# Nanobody design against a Paracoccus DUF192 domain-containing protein

Target, a DUF192 domain-containing protein from Paracoccus: MKLRAATVFLALLAYNPSLALAATCHPDRALFQGRGAPVEVSVEIADSGKERARGLMFRRDLPPGQGMLFIYESPQPISFWMRNTLIPLDMIFIDARGEVRHVHPMAQPLDETEIPGAAPGDPEPERLMVLEVPGGDAARLGIRPGMVLSHPRLPQDGALAPCD

Starting nanobody, numbered sequentially like the target: QVQLQESGGGLVQAGGSLRLSCAASERISSFKAMGWFRQAPGREREFLAQIIISSGRTYYAESVKDRTTISRDNAKNTVYLEMNNLNADDTGIYFCAAARRGFGIDEEKYDYWGQGTQVTVSS

Predicted starting complex, target first:
Amino acid sequence: MKLRAATVFLALLAYNPSLALAATCHPDRALFQGRGAPVEVSVEIADSGKERARGLMFRRDLPPGQGMLFIYESPQPISFWMRNTLIPLDMIFIDARGEVRHVHPMAQPLDETEIPGAAPGDPEPERLMVLEVPGGDAARLGIRPGMVLSHPRLPQDGALAPCD
Amino acid sequence: QVQLQESGGGLVQAGGSLRLSCAASERISSFKAMGWFRQAPGREREFLAQIIISSGRTYYAESVKDRTTISRDNAKNTVYLEMNNLNADDTGIYFCAAARRGFGIDEEKYDYWGQGTQVTVSS
């Protein structure tokens, strides 16, 4: 690979956003792209009914830059809640193309009030994935509606930012 | 106490159709969503269909979406499941469920469950 010449590099240049070389997907990483530098979150996966039902329940902490990626088999309208959840979370709702469609910041511990995955009036309320991160982390990392997820579990032929 | 009662089950010929009803003991407008699930012998219960009561928007499990319809009649406090082109794999107990606070395909979202109605598909 000529990347030694192109990246020569330096650890300092290893993170050049324009290179998109690091767009290699991995199940344990959620990569978000927008107008700025890419944002990466290390994730645990919840992709069965039992795993999703448990989620982050009873966790006493969740380090910044880490989260849980909830994955559904097909797009659908969804809602979340903070049942048995002891730490504040941001909820990032993602459609089948990988677009962030809605962010619910600072869901409060133990609050069982419904959190819909779509803003009122959204004509496309279906979601395929939800990323939960520590409360405040979506803002800190700059994850906003309109940003696009790269992840191997997205359908690749319809993804806005497919894996290499 | 909310009660859900399924009806319309029974024996159906392969290739035939079924229509199940689920009558609720209170106005269904008090729920966020209602859904249908089924359990084949020896298997875990699986999601079939959901209707969001306020909007009427419907969602279906991929395995049945081409031949299944969920609908509601608010005046009768009833939700229906129609399924066409039945086969032996459709044999099982069909459950109606209602969600007051959340919605989705996961059973945890549903607060109230009917006792189920048996559907048996014969060749």

All structures here were computed, and the effect of each sequence change was inferred from those predictions rather than measured.

## Y59->F and K109->L

The first candidate combined Y59->F in CDR2 with K109->L in CDR3, and ranked far below the starting design. Y59 had rested against target P77 and E126 and hydrogen-bonded to E126, while K109 had touched target W81 and bonded to the S79 backbone. Both replacements removed a polar tip, and no reliable complex emerged, though either could have been responsible. The starting sequence remained the working design.

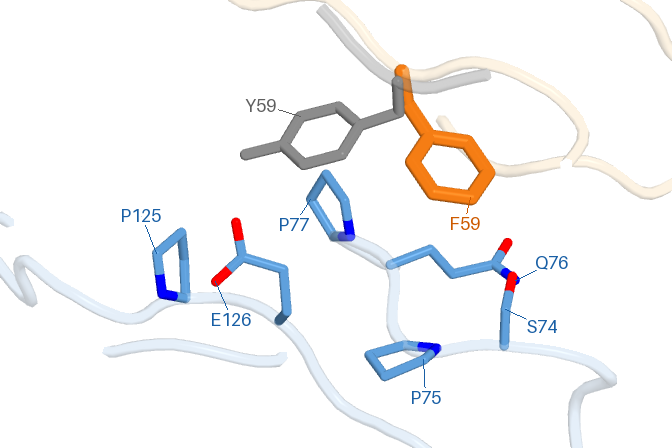
Y59->F near target P77 and E126, with the old side chain gray, the new one orange and target residues blue. In every panel, a dashed line is a polar contact in that particular model; the text goes by what most predictions agree on, which may be fewer bonds.

## K32->R and G102->A

Pairing K32->R in CDR1 with G102->A in CDR3 left the ranking essentially unchanged. Arginine preserved the lysine's salt bridge to target E114. G102 had only grazed target S79 and E114, whereas alanine reached W81. The binder's Y59 lost its hydrogen bond to target E126, so that bond may not be essential by itself. Neither replacement was kept.

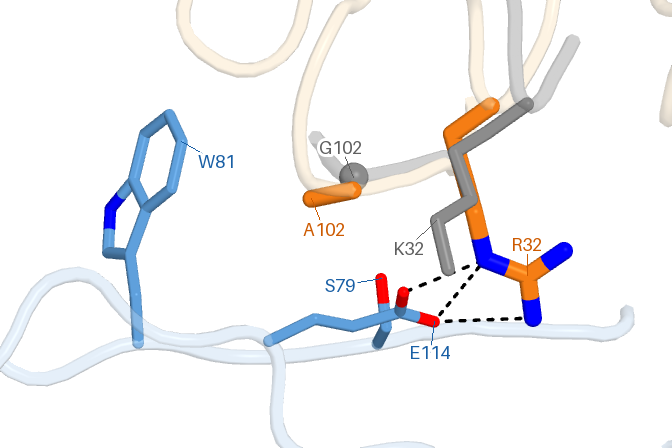
G102->A and K32->R beside target S79, W81 and E114.

## I52->L

With I52->L in CDR2, the candidate scored level with the working design. Neither isomer made a persistent target contact, which probably explains the indifference to side-chain branching. Isoleucine stayed.

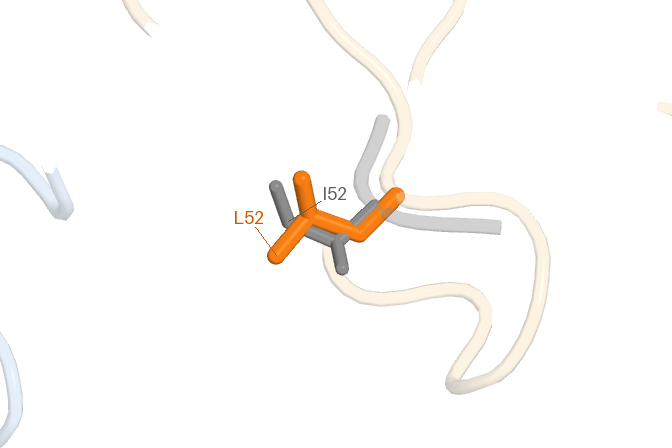
I52->L, with no target residue close enough to be drawn.

## K32->H and G102->W

K32->H with G102->W was predicted to diminish binding sharply, and was discarded. The complex could not be modelled with confidence. Histidine, shorter and mostly neutral, is a poor substitute in a salt bridge with target E114. Tryptophan may also have been too bulky beside target S79 and W81, where alanine had fitted, but the two effects were not separated.

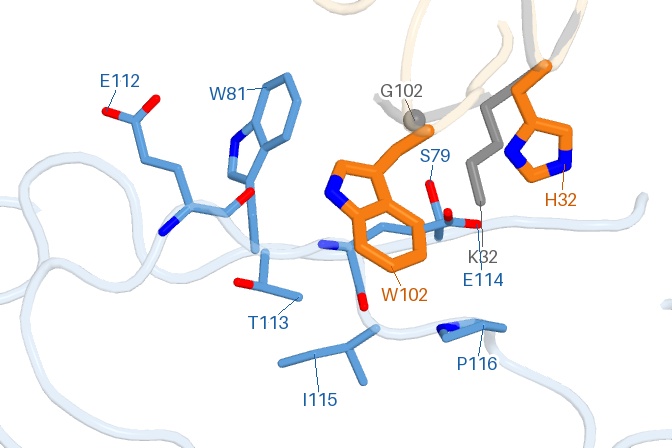
G102->W and K32->H overlaid on the earlier design's pose, near target S79, W81 and E114.

## R101->M and D106->N

Two CDR3 replacements, R101->M and D106->N, together underperformed badly in silico. R101 had formed a salt bridge with target E112, and D106 another with R52 in a target helix. Neutralizing both at once plausibly cost the loop its electrostatic anchoring, and its placement became uncertain. Both charges were retained.

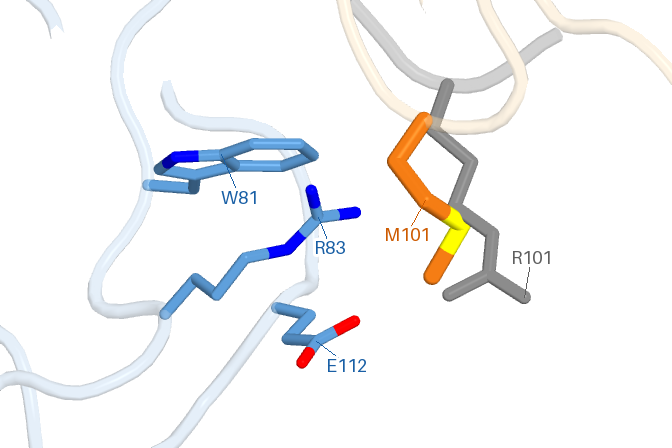
R101->M near target W81, R83 and E112.

## Q50->D

The modelled interaction got weaker with Q50->D in CDR2. Glutamine had just brushed target P77, and aspartate made no lasting contact. Nearby, the binder's R57 and Y59 both let go of target E126, with Y59 bonding to the P75 backbone instead. New contacts from the binder's R101 to target W81 and E112 did not make up the difference. The added negative charge may have disturbed the arrangement around E126, and Q50 stayed.

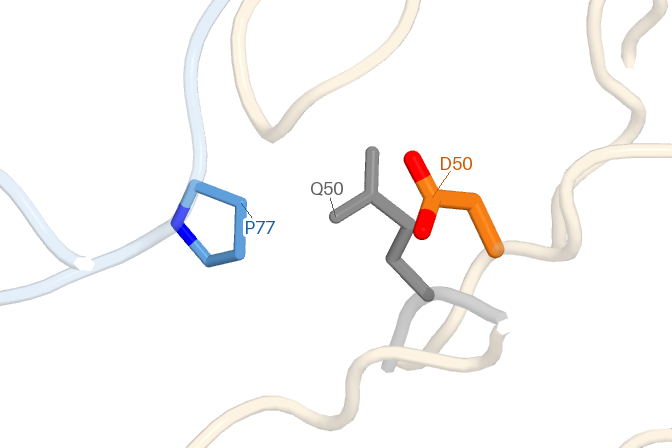
Q50->D beside target P77.

## Y59->L

On its own, Y59->L scored far below the working design and was dropped. Leucine offers neither the flat ring that had lain against target P77 nor the hydroxyl that had reached E126. With no dependable binding geometry left, hydrophobicity alone seemed insufficient here.

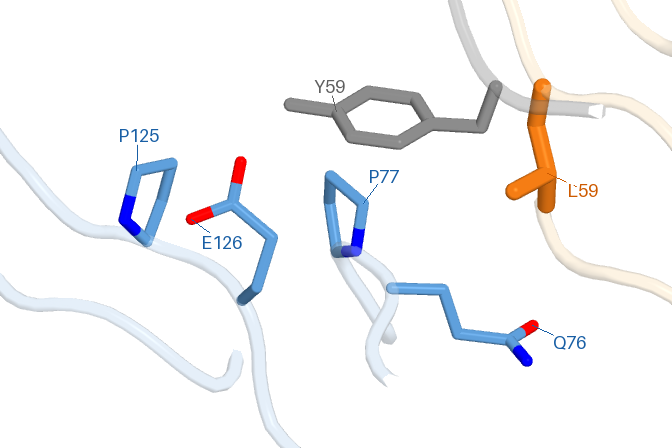
Y59->L near target Q76, P77, P125 and E126.

## A99->M

A99->M, near the base of CDR3, was predicted to boost binding greatly. Neither alanine nor methionine touched the target consistently, but the interface shifted around them. The binder's G104 gained a backbone-to-backbone hydrogen bond with target P77, its R57 bonded to the P123 backbone, and its E108 met W81. Meanwhile K32 released target E114, and R57 moved off P125.

The larger side chain may have supported CDR3 in a more suitable conformation, although the contacts do not establish that. This candidate became the working design.

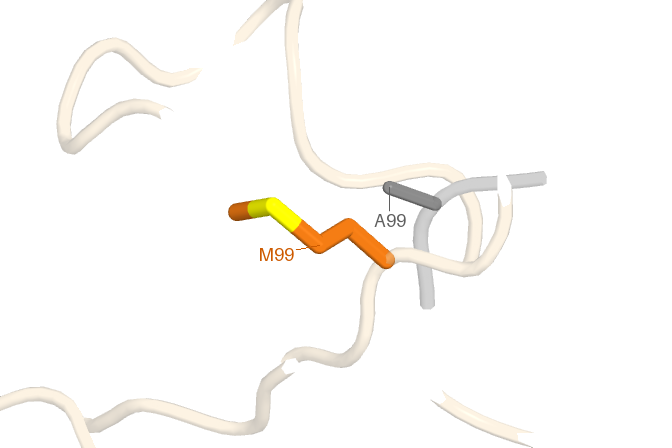
A99->M, with no target residue near enough to be shown.

## K109->D

Reversing a charge with K109->D made the modelled interaction much weaker. In the working design, the lysine bonded to the target's S79 backbone, touched W81 and formed a salt bridge with E114. Aspartate is too short to stand in for it and could be repelled by E114, which may be why no convincing complex formed in this setting. The lysine was retained.

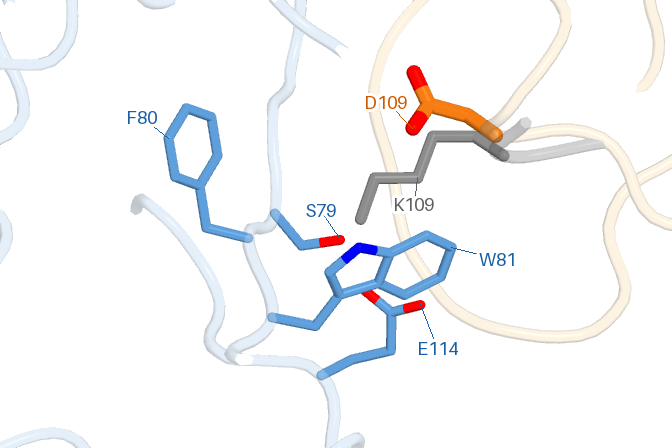
K109->D overlaid on the earlier design's pose, near target S79, W81 and E114.

## R57->L and D106->T

The candidate carrying R57->L in CDR2 and D106->T in CDR3 ranked far lower and was set aside. R57 had engaged target E126 and the P123 backbone, while D106 had paired with target R52. Neither new side chain can form a salt bridge, so two separate anchors probably went together, leaving the nanobody without a well-defined position.

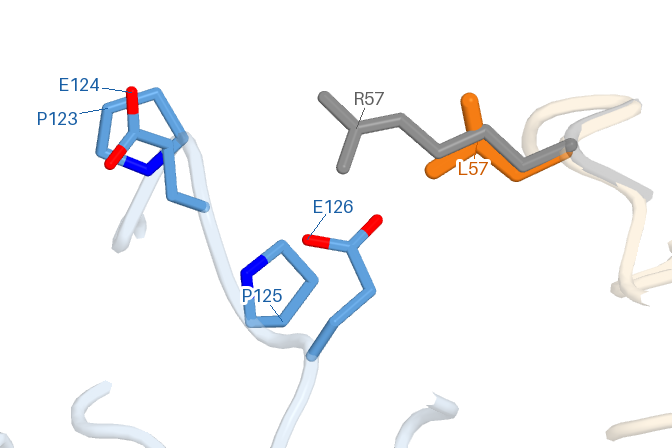
R57->L overlaid on the earlier design's pose, beside target P123, P125 and E126.

## Y59->M

Y59->M underperformed the working design by a wide margin and was not kept. Tyrosine had covered target Q76, P77 and E126 and hydrogen-bonded to the last. Methionine is longer and more flexible than leucine, yet it too gave no trustworthy complex, again suggesting a need for the ring, the hydroxyl or both.

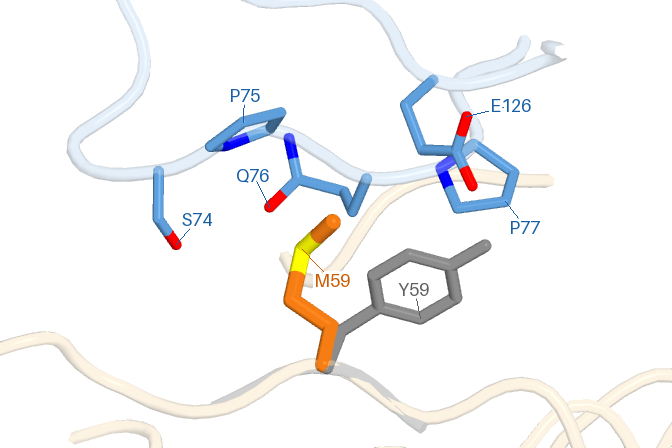
Y59->M overlaid on the earlier design's pose, near target Q76, P77 and E126.

## R57->Y and I105->V

A large drop in ranking followed R57->Y combined with I105->V in CDR3. Tyrosine can donate a hydrogen bond but lacks the charge that had paired R57 with target E126. Valine shortened a side chain that had leaned on target Q76. The predicted docking was unreliable, so the loss could not be assigned to either replacement, and both were abandoned.

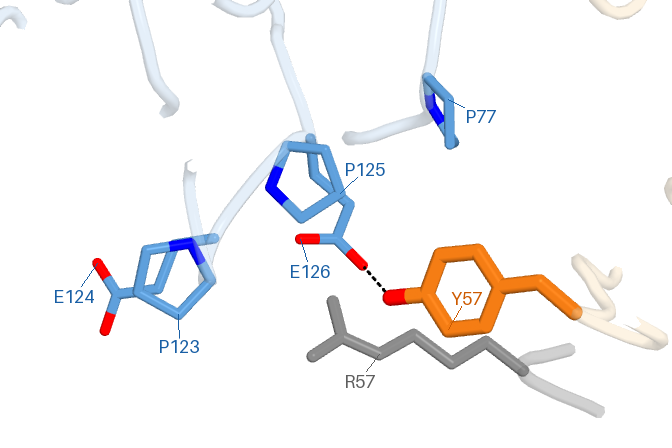
R57->Y near target P123, P125 and E126.

## F103->L and I105->L

With F103->L and I105->L in CDR3, the candidate outperformed the working design in silico. L103 kept the phenylalanine's contacts with target P77 and I78 and its main-chain hydrogen bonds to S79, so an aromatic ring appeared unnecessary. L105 still lay against target Q76 and added a hydrogen bond to it through its own backbone.

Elsewhere, the binder's K32 regained target E114, R57 returned to P125 and R101 met W81, while a few contacts disappeared, including a salt bridge from framework E44 to target K50. The leucines may have seated CDR3 more comfortably along this target loop, though neither was tested alone. Both joined M99 in the working design.

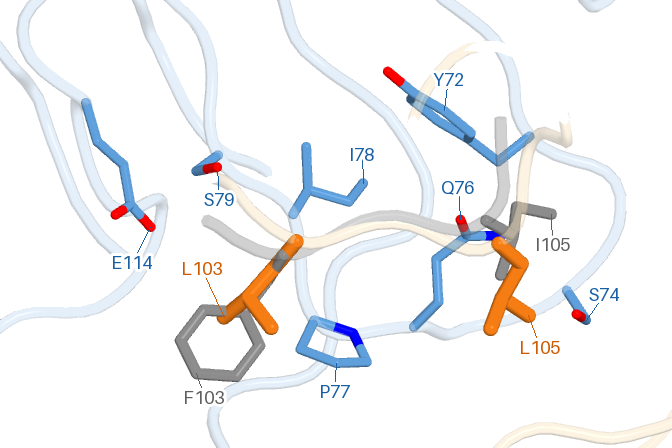
F103->L and I105->L along target Q76, P77, I78 and S79.

## Y59->H and L105->R

Y59->H together with L105->R scored far below the working design. Arginine kept the leucine's contacts with target Q76 and added hydrogen bonds to S74 and the P75 backbone. Histidine, however, held none of the tyrosine's contacts, and neighboring R57 lost target P123 and P125. The other results at position 59 made histidine the likelier cause, without clearing arginine. Neither was carried forward.

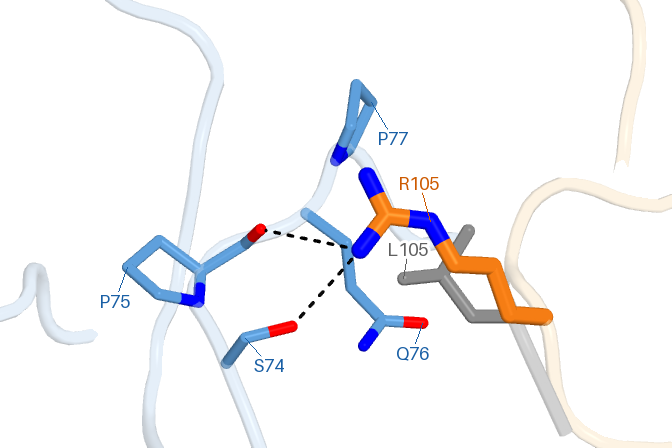
L105->R beside target S74, P75, Q76 and P77.

## Y59->K

Predicted binding diminished greatly with Y59->K. Lysine formed a salt bridge with target E126 and bonded to the P75 backbone, but gave up the tyrosine's close fit against Q76 and P77. The binder's R57 again lost target P123 and P125. A complementary charge apparently could not replace a ring that covered this surface and perhaps steadied R57, so tyrosine stayed.

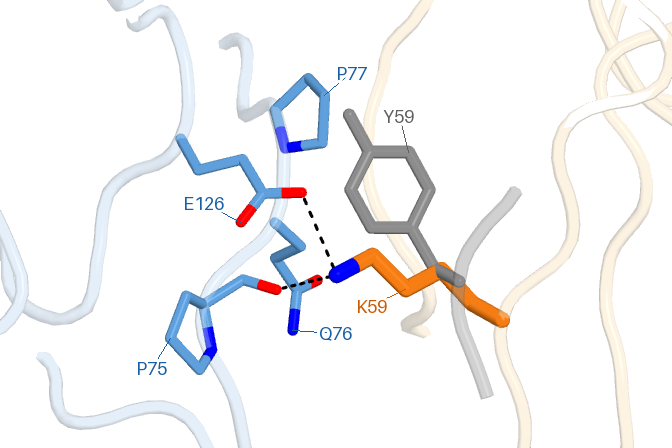
Y59->K near target P75, Q76, P77 and E126.

## L105->F and K109->E

The candidate with L105->F and K109->E ranked about even with the working design, which was retained. Phenylalanine preserved the contacts with target Q76 and extended to P77. Glutamate lost the lysine's bond to the target's S79 backbone, and the binder's L103 lost its backbone pairing with S79, while R101, G102 and D106 picked up contacts with target E112, E114 and G49, respectively.

Gains may have offset losses. Unlike the earlier aspartate, this acid was tolerated, perhaps because it is longer or because K109 no longer paired with target E114 in this background.

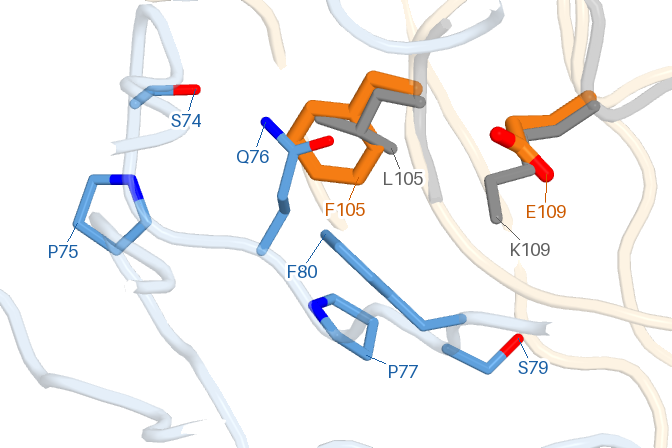
L105->F and K109->E near target Q76, P77 and S79.

## The best design and what the target favors

The best design carried A99->M, F103->L and I105->L, and ranked far above the start with a confidently predicted interface.

Final sequence: QVQLQESGGGLVQAGGSLRLSCAASERISSFKAMGWFRQAPGREREFLAQIIISSGRTYYAESVKDRTTISRDNAKNTVYLEMNNLNADDTGIYFCAAMRRGLGLDEEKYDYWGQGTQVTVSS

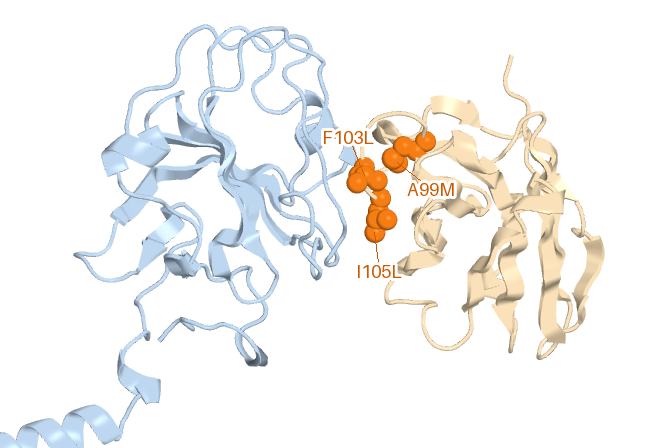
The whole final complex, with the target pale blue, the binder pale orange and side chains that differ from the start as orange spheres.

The predictions favor a CDR3 that runs along the target loop from Q76 to S79, with binder residues 103 to 105 hydrogen-bonding through their main chain. Leucines at 103 and 105 suited this as a pair. Methionine at 99 gave the only large gain, apparently indirectly.

In CDR2, they favor tyrosine at 59 against target Q76, P77 and E126, with arginine at 57 beside it. They also support keeping lysine or arginine at binder position 32 for target E114 and aspartate at 106 for target R52, although the evidence for 32, 57 and 106 came from paired replacements. Lysine at 109 is the safer choice, but its importance seemed to depend on context.

The modelled results argue against replacing Y59, placing aspartate at 50 or 109, removing two salt bridges at once, and probably putting a bulky residue at 102.